# Mutating a minibinder against an ACT domain-containing protein

The starting design was a 75-residue minibinder that laid its first helix across the strands of its target, an ACT domain-containing protein from unclassified Chloroflexota. All structures and outcomes here were computed, so any change in binding is a prediction rather than a measurement.

Target sequence: MAKQFVVQLENRPGELAHLAHAFAARGVNIQHVGCIGAGPLACMFVTTDDDAAARRILHGMGHEFIEGLPVIVEVEDRPGGLADVTAKLAAAGVNITGMLEVGRRPGVVDITFCVDDEAKARDALGLELEQPVGVGN

Starting design: NEELFIRLLFARILHSWGVNEFRSTGDPAVLERLRRALQALQARILKKFSGSPELQRQINATFDRMFAKIREVGQ

In silico complex, binder last:
Amino acid sequence: MAKQFVVQLENRPGELAHLAHAFAARGVNIQHVGCIGAGPLACMFVTTDDDAAARRILHGMGHEFIEGLPVIVEVEDRPGGLADVTAKLAAAGVNITGMLEVGRRPGVVDITFCVDDEAKARDALGLELEQPVGVGN
Amino acid sequence: NEELFIRLLFARILHSWGVNEFRSTGDPAVLERLRRALQALQARILKKFSGSPELQRQINATFDRMFAKIREVGQ
Repeated sequence: MAKQFVVQLENRPGELAHLAHAFAARGVNIQHVGCIGAGPLACMFVTTDDDAAARRILHGMGHEFIEGLPVIVEVEDRPGGLADVTAKLAAAGVNITGMLEVGRRPGVVDITFCVDDEAKARDALGLELEQPVGVGN
Repeated sequence: NEELFIRLLFARILHSWGVNEFRSTGDPAVLERLRRALQALQARILKKFSGSPELQRQINATFDRMFAKIREVGQ
């Protein structure tokens, strides 16, 4: 399961390009990306095809970052689609601490939710629990 | 304050992912590491805004809520 990295960086020209180039130069593919900037700082949200390499690159560049496993939800791309998902989480008492669009397909938007209770969120949305590799039924 | 917004956003994500890790593992050491990481981050942010009592109150209130959640989750 790909880790999502949140990277704190200075909000100035060239910072995002420099980070993206560092991944590219080492053959690490960025799968999902988002960014929010305010004043002198920004947070870049990124998933890659190689967690260990991404971690090494971010460490080598000296960026402050964190990593975690987000809840990825397929949301219907229609009026009320997001409202339906967020209402289910609220009814289950799950707090949404962040969200980011990470993909778009015909009729569907893939959204990453940062939540305070991943298992409860998955249950409220009818999603499969994330399991370690090799666990059989 | 836009800088504080980003720094507190970063802290909130760390908190959320740390609580999720505890819920997944059940390991009380995860919560202790999270608490220590958040305490260190709070100290750095408070130092950055040492000239503004209003911002320091906002920082402390935000972190107090996160610590209260850690206590609640750990029982």

At one end of that helix, the binder's E2, E3, I6 and R7 gathered around the target's G37 to A42 segment. In the middle, its F10, I13, L14 and W17 covered a largely nonpolar surface that included the target's V6, C43, F45 and I66. Farther along, the binder's N20 hydrogen-bonded to the backbone of the target's D117 and E118, and its R23 formed a salt bridge with D117. From the second helix, R44 paired with the target's E64.

Each step mutated the best design so far, called the parent sequence, and was judged against it. Mutations were carried forward only when the modelled interface improved.

## Step 1: E2L, F10L and R23K

Together, E2L, F10L and R23K were predicted to be harmful, and the variant could not be placed reliably. In the parent sequence, E2 had hydrogen-bonded to the backbone of the target's G39, F10 had covered the surface around V6, C43 and I66, and R23 had paired with D117. Leucine can neither make that side-chain bond nor fill the space of a ring, but no single mutation could be blamed.

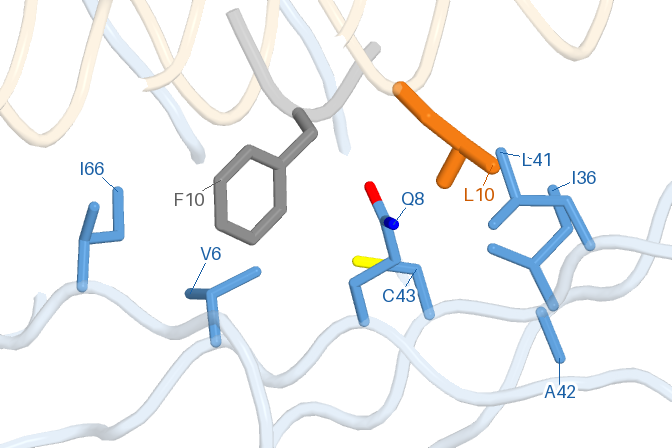
F10L beside the target's V6, Q8, C43 and I66, with the old side chain in grey, the new one in orange and target residues in blue. Only one of the repeated predictions is pictured each time, with dashes for its possible hydrogen bonds; some don't hold up in repeat predictions, and the text doesn't count them.

## Step 2: F5Y

F5Y, in the first helix, was predicted to be harmless but brought no gain. Both rings only grazed the target's I36 and A38, so the added hydroxyl apparently had little to disturb or engage.

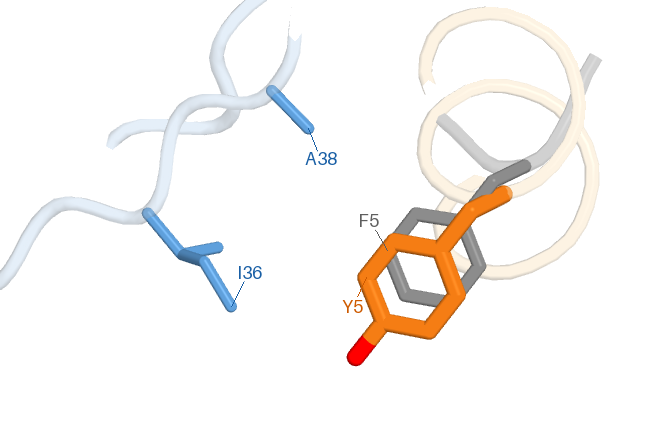
F5Y near the target's I36 and A38.

## Step 3: S24Q

With S24Q the modelled interface improved, and this variant became the parent sequence. Serine, at the far end of the first helix, had made no consistent contact, while the longer glutamine just reached the target's L69. So light a touch hardly explained the gain.

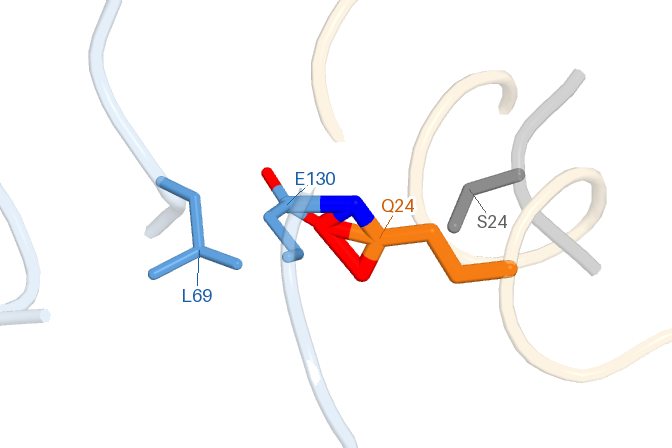
S24Q with the target's L69 and E130.

## Step 4: I6M

I6M was predicted to be harmful. Methionine kept isoleucine's contacts with the target's I36, G37, A38, L41 and A42 and extended to C43. However, the binder's E3 lost touch with the target's L41, and its W17 lost a hydrogen bond to E118 that was present in the parent sequence. In this background, the extra reach may have unsettled the helix.

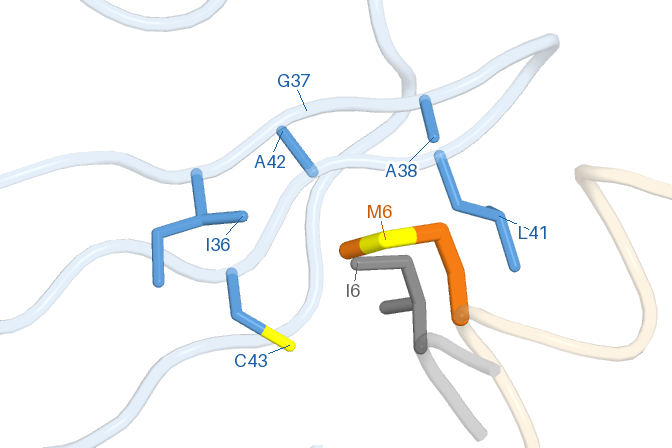
I6M against the target's I36 to A38 and L41 to C43.

## Step 5: E3M

The modelled interface deteriorated with E3M. Methionine lay against the target's P40 and L41 just as glutamate had, so the contacts offered no explanation. One possibility is that a negative charge helped stabilise the start of the binder's helix.

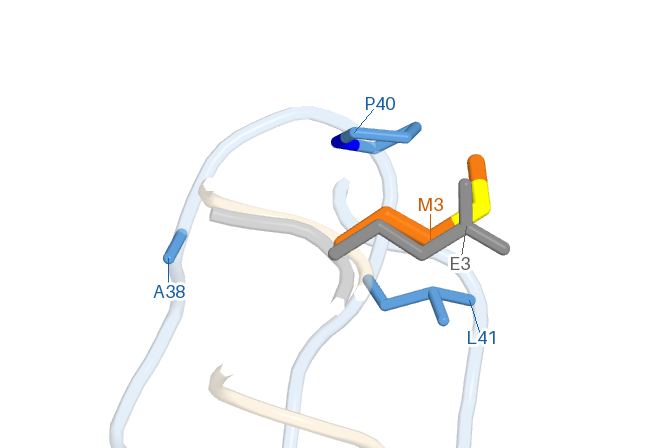
E3M beside the target's A38, P40 and L41.

## Step 6: E2Q, I6M and I13S

The combination of E2Q, I6M and I13S was predicted to be very harmful, leaving no dependable binding arrangement. It removed the charge beside the target's G39, repeated a mutation that had been unfavourable alone, and shortened the side chain covering the target's V6, F45 and I66. Serine could have left a gap there, though its share of the loss was unknown.

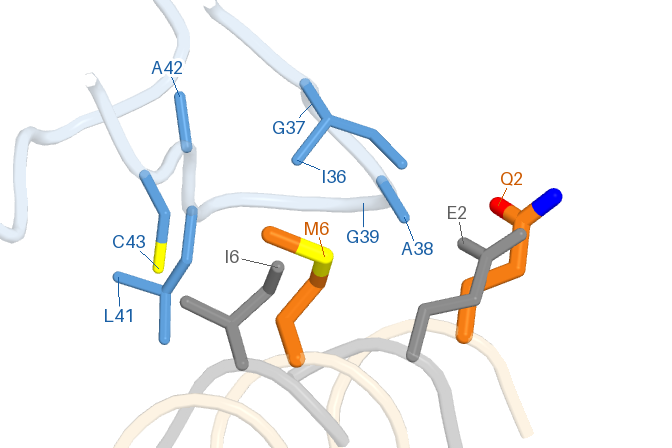
I6M and E2Q along the target's I36 to G39 and L41 to C43.

## Step 7: R7F, F10M and N20D

When R7F, F10M and N20D were made together, the modelled interface deteriorated sharply and the binder's position became uncertain. R7 had rested on the target's L41, F10 on its central nonpolar surface, and N20 against E118. Losing the ring at position 10 and putting an acid beside E118 were plausible costs, but the mutations could not be separated.

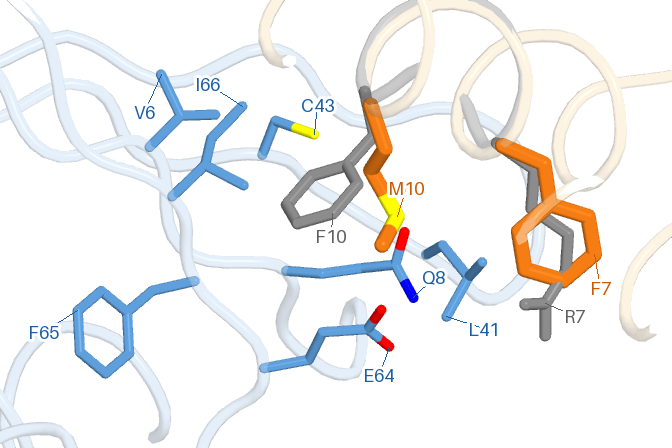
F10M and R7F, with the variant laid onto the earlier design's pose, near the target's V6, Q8, L41, C43 and I66.

## Step 8: L41Y

L41Y, in the binder's second helix, was predicted to be harmful. Leucine had only brushed the target's E64, whereas tyrosine formed a hydrogen bond to its Q8. Meanwhile the binder's W17 lost its bond to E118, suggesting that the new interaction came at the expense of fit elsewhere.

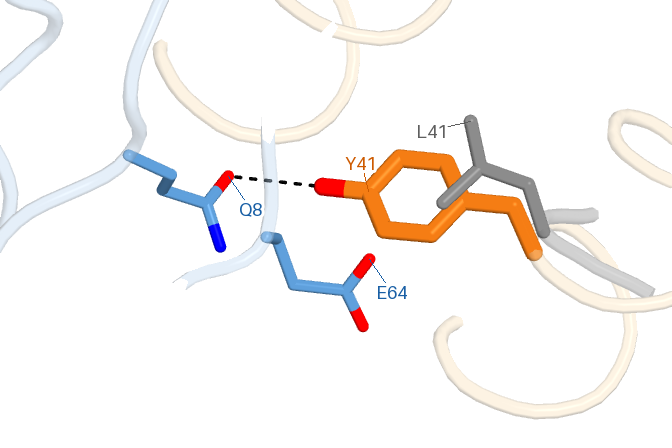
The binder's L41Y with the target's Q8 and E64.

## Step 9: E3D

E3D caused a large deterioration of the modelled interface, and no reliable placement remained. Aspartate keeps the charge but is one carbon shorter, which may have compromised the contact with the target's P40 and L41. Taken with E3M, this suggested that both the length and the acidic tip of glutamate mattered.

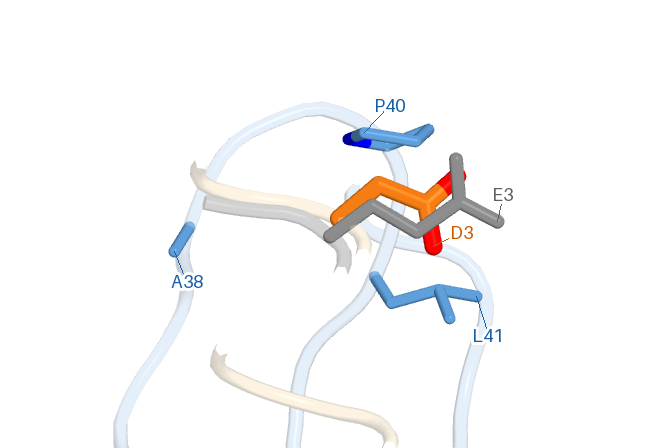
E3D near the target's A38, P40 and L41.

## Step 10: R7Q

R7Q was predicted to be very harmful, with the variant finding no convincing position on the target. Arginine had leaned on the target's L41, a reminder that charged residues can pack through their long stems. Its reach or its charge may have been needed, although this modest contact did not account for so large a loss.

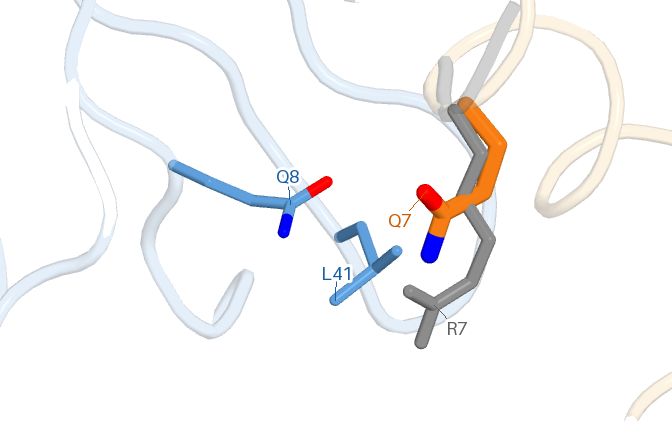
R7Q with the target's Q8 and L41.

## Step 11: N20Y

N20Y left the modelled interface about as good as before and was not kept. Asparagine had touched the target's E118; tyrosine also reached A119 and R122, hydrogen-bonding to the latter. This polar edge seemed to have room for a ring without rewarding the added contact.

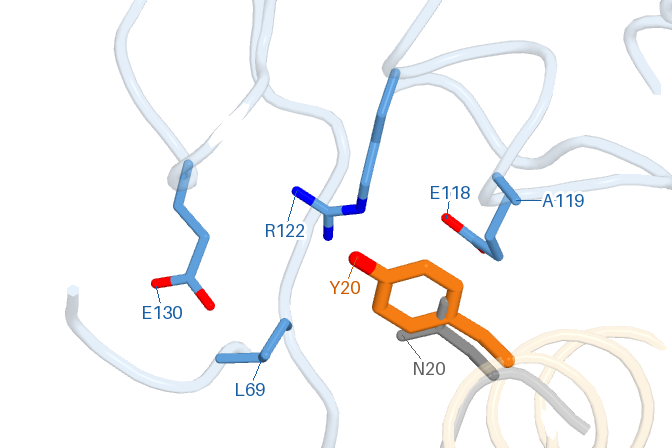
N20Y beside the target's E118, A119 and R122.

## Step 12: E2L, L14D and R23H

As a set, E2L, L14D and R23H were predicted to be severely harmful, and the complex could not be modelled with confidence. E2 had bonded to the target's G39 backbone and L14 had covered I66, while R23 now only skimmed D117. An aspartate facing nonpolar I66 was a reasonable suspect, but it was not tested alone.

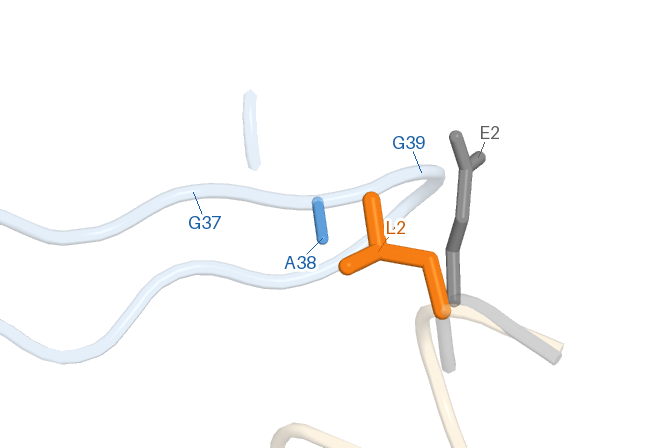
E2L, with the variant laid onto the earlier design's pose, near the target's G37, A38 and G39.

## Step 13: L41Q

The modelled interface deteriorated with L41Q. Glutamine turned the binder's faint contact with the target's E64 into a hydrogen bond, but W17 again lost its bond to E118. Since tyrosine had behaved similarly, leucine may have served mainly to support the binder's own helices.

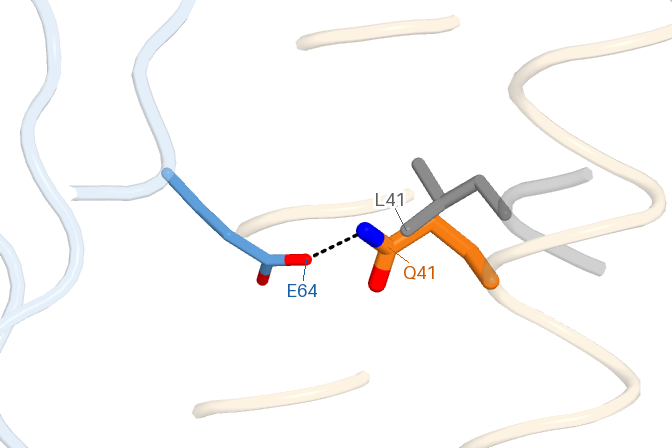
The binder's L41Q beside the target's E64.

## Step 14: L14K

L14K was predicted to be harmful. Lysine still lay against the target's I66, and the binder's W17 and R23 gained contact with C114 and D117 respectively, though the bond from W17 to E118 disappeared. A charged group was probably a poorer neighbour for I66 than leucine, in keeping with the variant containing L14D.

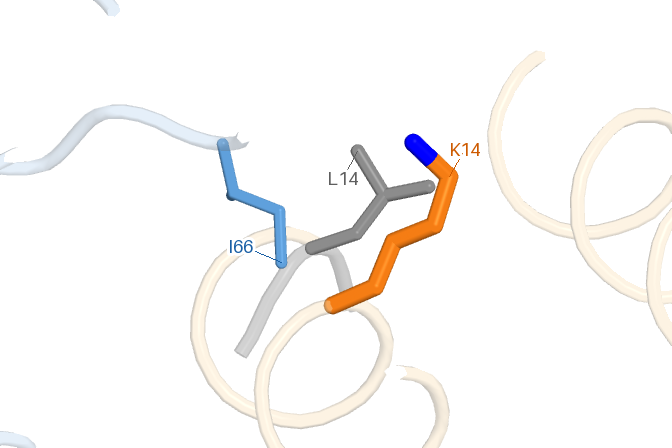
L14K against the target's I66.

## Step 15: I13K

I13K was predicted to be helpful and entered the parent sequence. Isoleucine had touched the target's V6, F45 and I66; lysine retained V6 and formed a salt bridge with E118. The binder's L9 gained contact with F45, its S16 replaced N20 against E118, and its K69 paired with D117. Lysine probably suited this spot because its stem could cover nonpolar surface while its tip reached a polar partner.

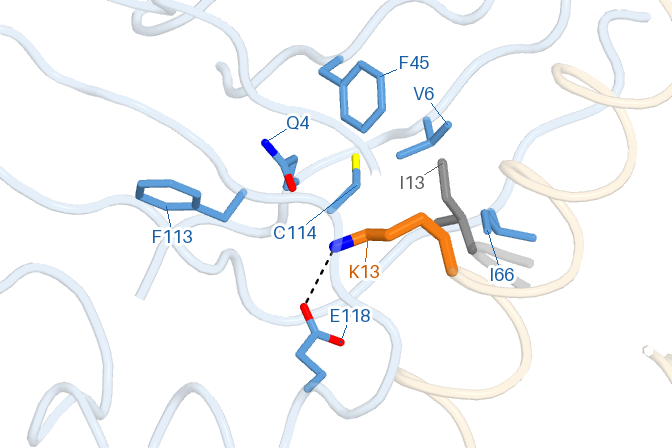
I13K among the target's Q4, V6, F45, I66 and E118.

## Step 16: R12K

R12K was predicted to be harmless, and with no gain it was set aside. Arginine had scarcely met the target's T97, and lysine made no lasting contact. The binder's F5 and L9 lost contact with I36 and C43 respectively, and its K69 lost the salt bridge to D117, all without evident cost.

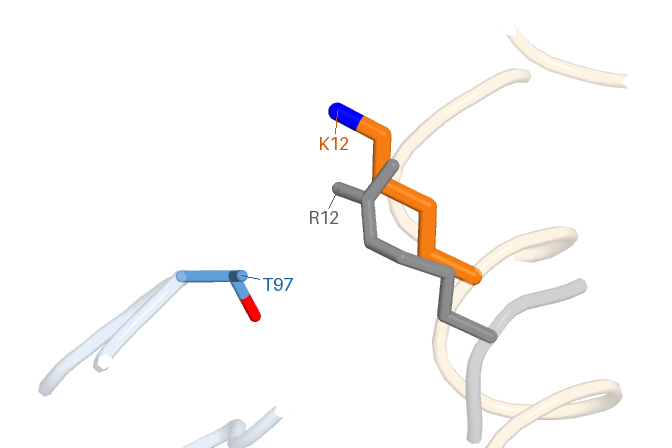
R12K near the target's T97.

## Step 17: W17F

The modelled interface improved with W17F, which was carried forward. Phenylalanine stayed against the target's V6, I66, E67 and G68 but gave up contact with Q4 and the hydrogen bonds to E118 and the L69 backbone. The binder's K13 now reached F45, so the smaller ring may have let the lysine settle more closely. In this background, tryptophan's hydrogen bonds were dispensable.

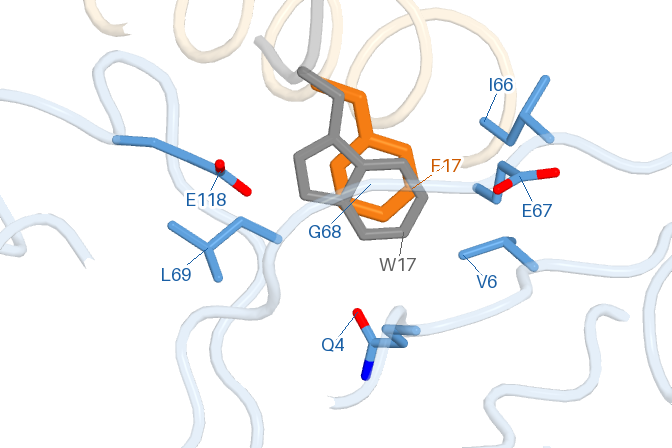
W17F with the target's Q4, V6, I66 to L69 and E118.

## Step 18: E2S, L9F and F17W

With E2S, L9F and F17W combined, the modelled interface deteriorated greatly. Serine kept contact with the target's A38 but lost G39 and its hydrogen bond. Phenylalanine at position 9 held F45 and C114 but lost C43. Tryptophan recovered its former bonds, while the binder's K13 came away from V6 and F45. Larger rings on either side may have crowded the lysine, though the mutations' separate costs were unresolved.

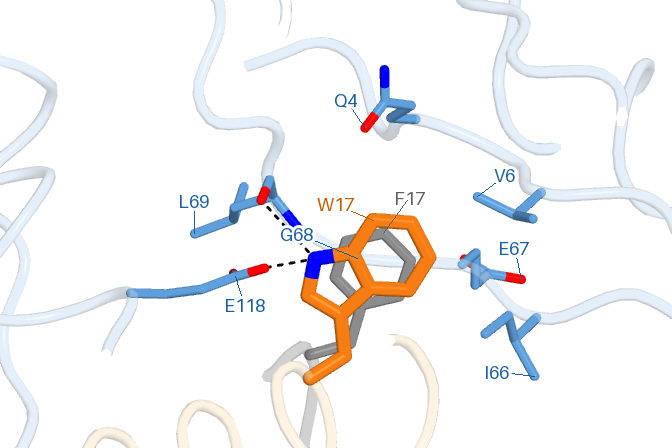
F17W with the target's Q4, V6, I66 to L69 and E118.

## Step 19: I6M, S16Q and K69R

I6M, S16Q and K69R were jointly predicted to be helpful, and all were kept. Methionine again added the target's C43 to isoleucine's contacts. Where serine had skimmed V115 and E118, glutamine lay against V71 and E118 and hydrogen-bonded to the F113 backbone. In the third helix, arginine traded lysine's faint contacts with D116 and D117 for contact with A119 and a salt bridge to E128, despite approaching the like-charged R122.

Elsewhere, the binder's F5 moved from the target's I36 to T97, L9 took up I36, and R12 met D116. No mutation could be credited individually: I6M, harmful alone earlier, may have suited the altered background or been outweighed by its companions.

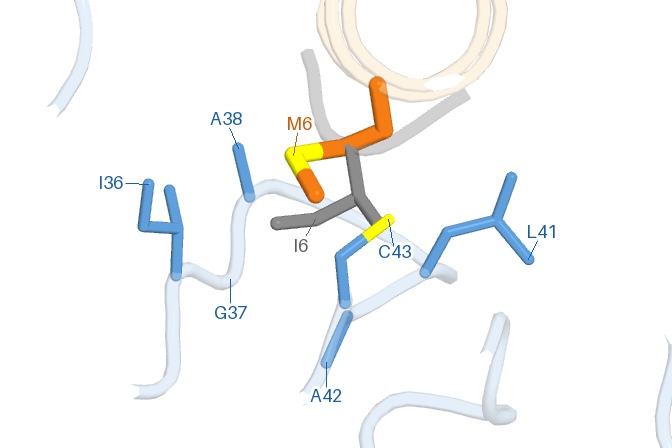
I6M against the target's I36 to A38 and L41 to C43.

## The resulting design

The best design carried I6M, I13K, S16Q, W17F, S24Q and K69R. Its interface was modelled with confidence and was predicted to be far better than the starting one.

Final design: NEELFMRLLFARKLHQFGVNEFRQTGDPAVLERLRRALQALQARILKKFSGSPELQRQINATFDRMFARIREVGQ

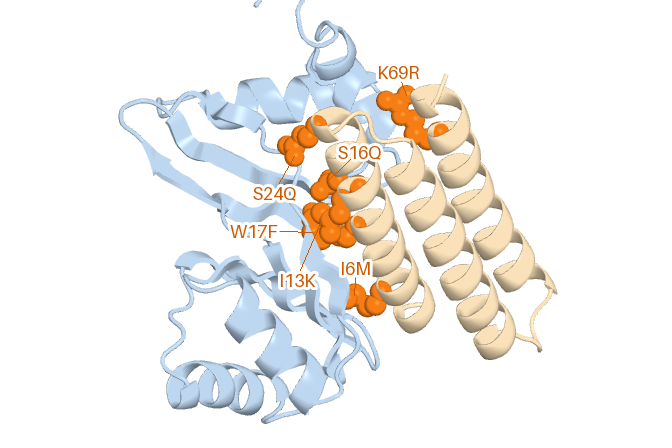
The whole final complex, with the target in pale blue, the binder in pale orange and side chains that differ from the start as orange spheres.

## What the target wants from a binder

The predictions favoured a helix with a nonpolar face over the target's strands: methionine or isoleucine at position 6, leucine at 9 and 14, and phenylalanine at 10 and 17. The case for L9 and F10 rested on their contacts and on combined mutations. Position 13 preferred lysine, which in the final model covered the target's V6, F45 and C114 and hydrogen-bonded to Q4 in place of its earlier salt bridge.

Around the target's G39 to L41 segment, the predictions favoured keeping E3 and R7 and, less certainly, E2. Toward the other end they favoured long polar side chains: Q24 on its own evidence, and Q16 and R69 as part of a group. Positions 5, 12 and 20 tolerated the replacements tried singly.

The changes to avoid, by these predictions, were shortening positions 3 or 7, putting a charge at 14, restoring tryptophan beside K13, and exchanging the binder's L41 for a hydrogen-bonding residue. An added contact was no guarantee of a better modelled interface.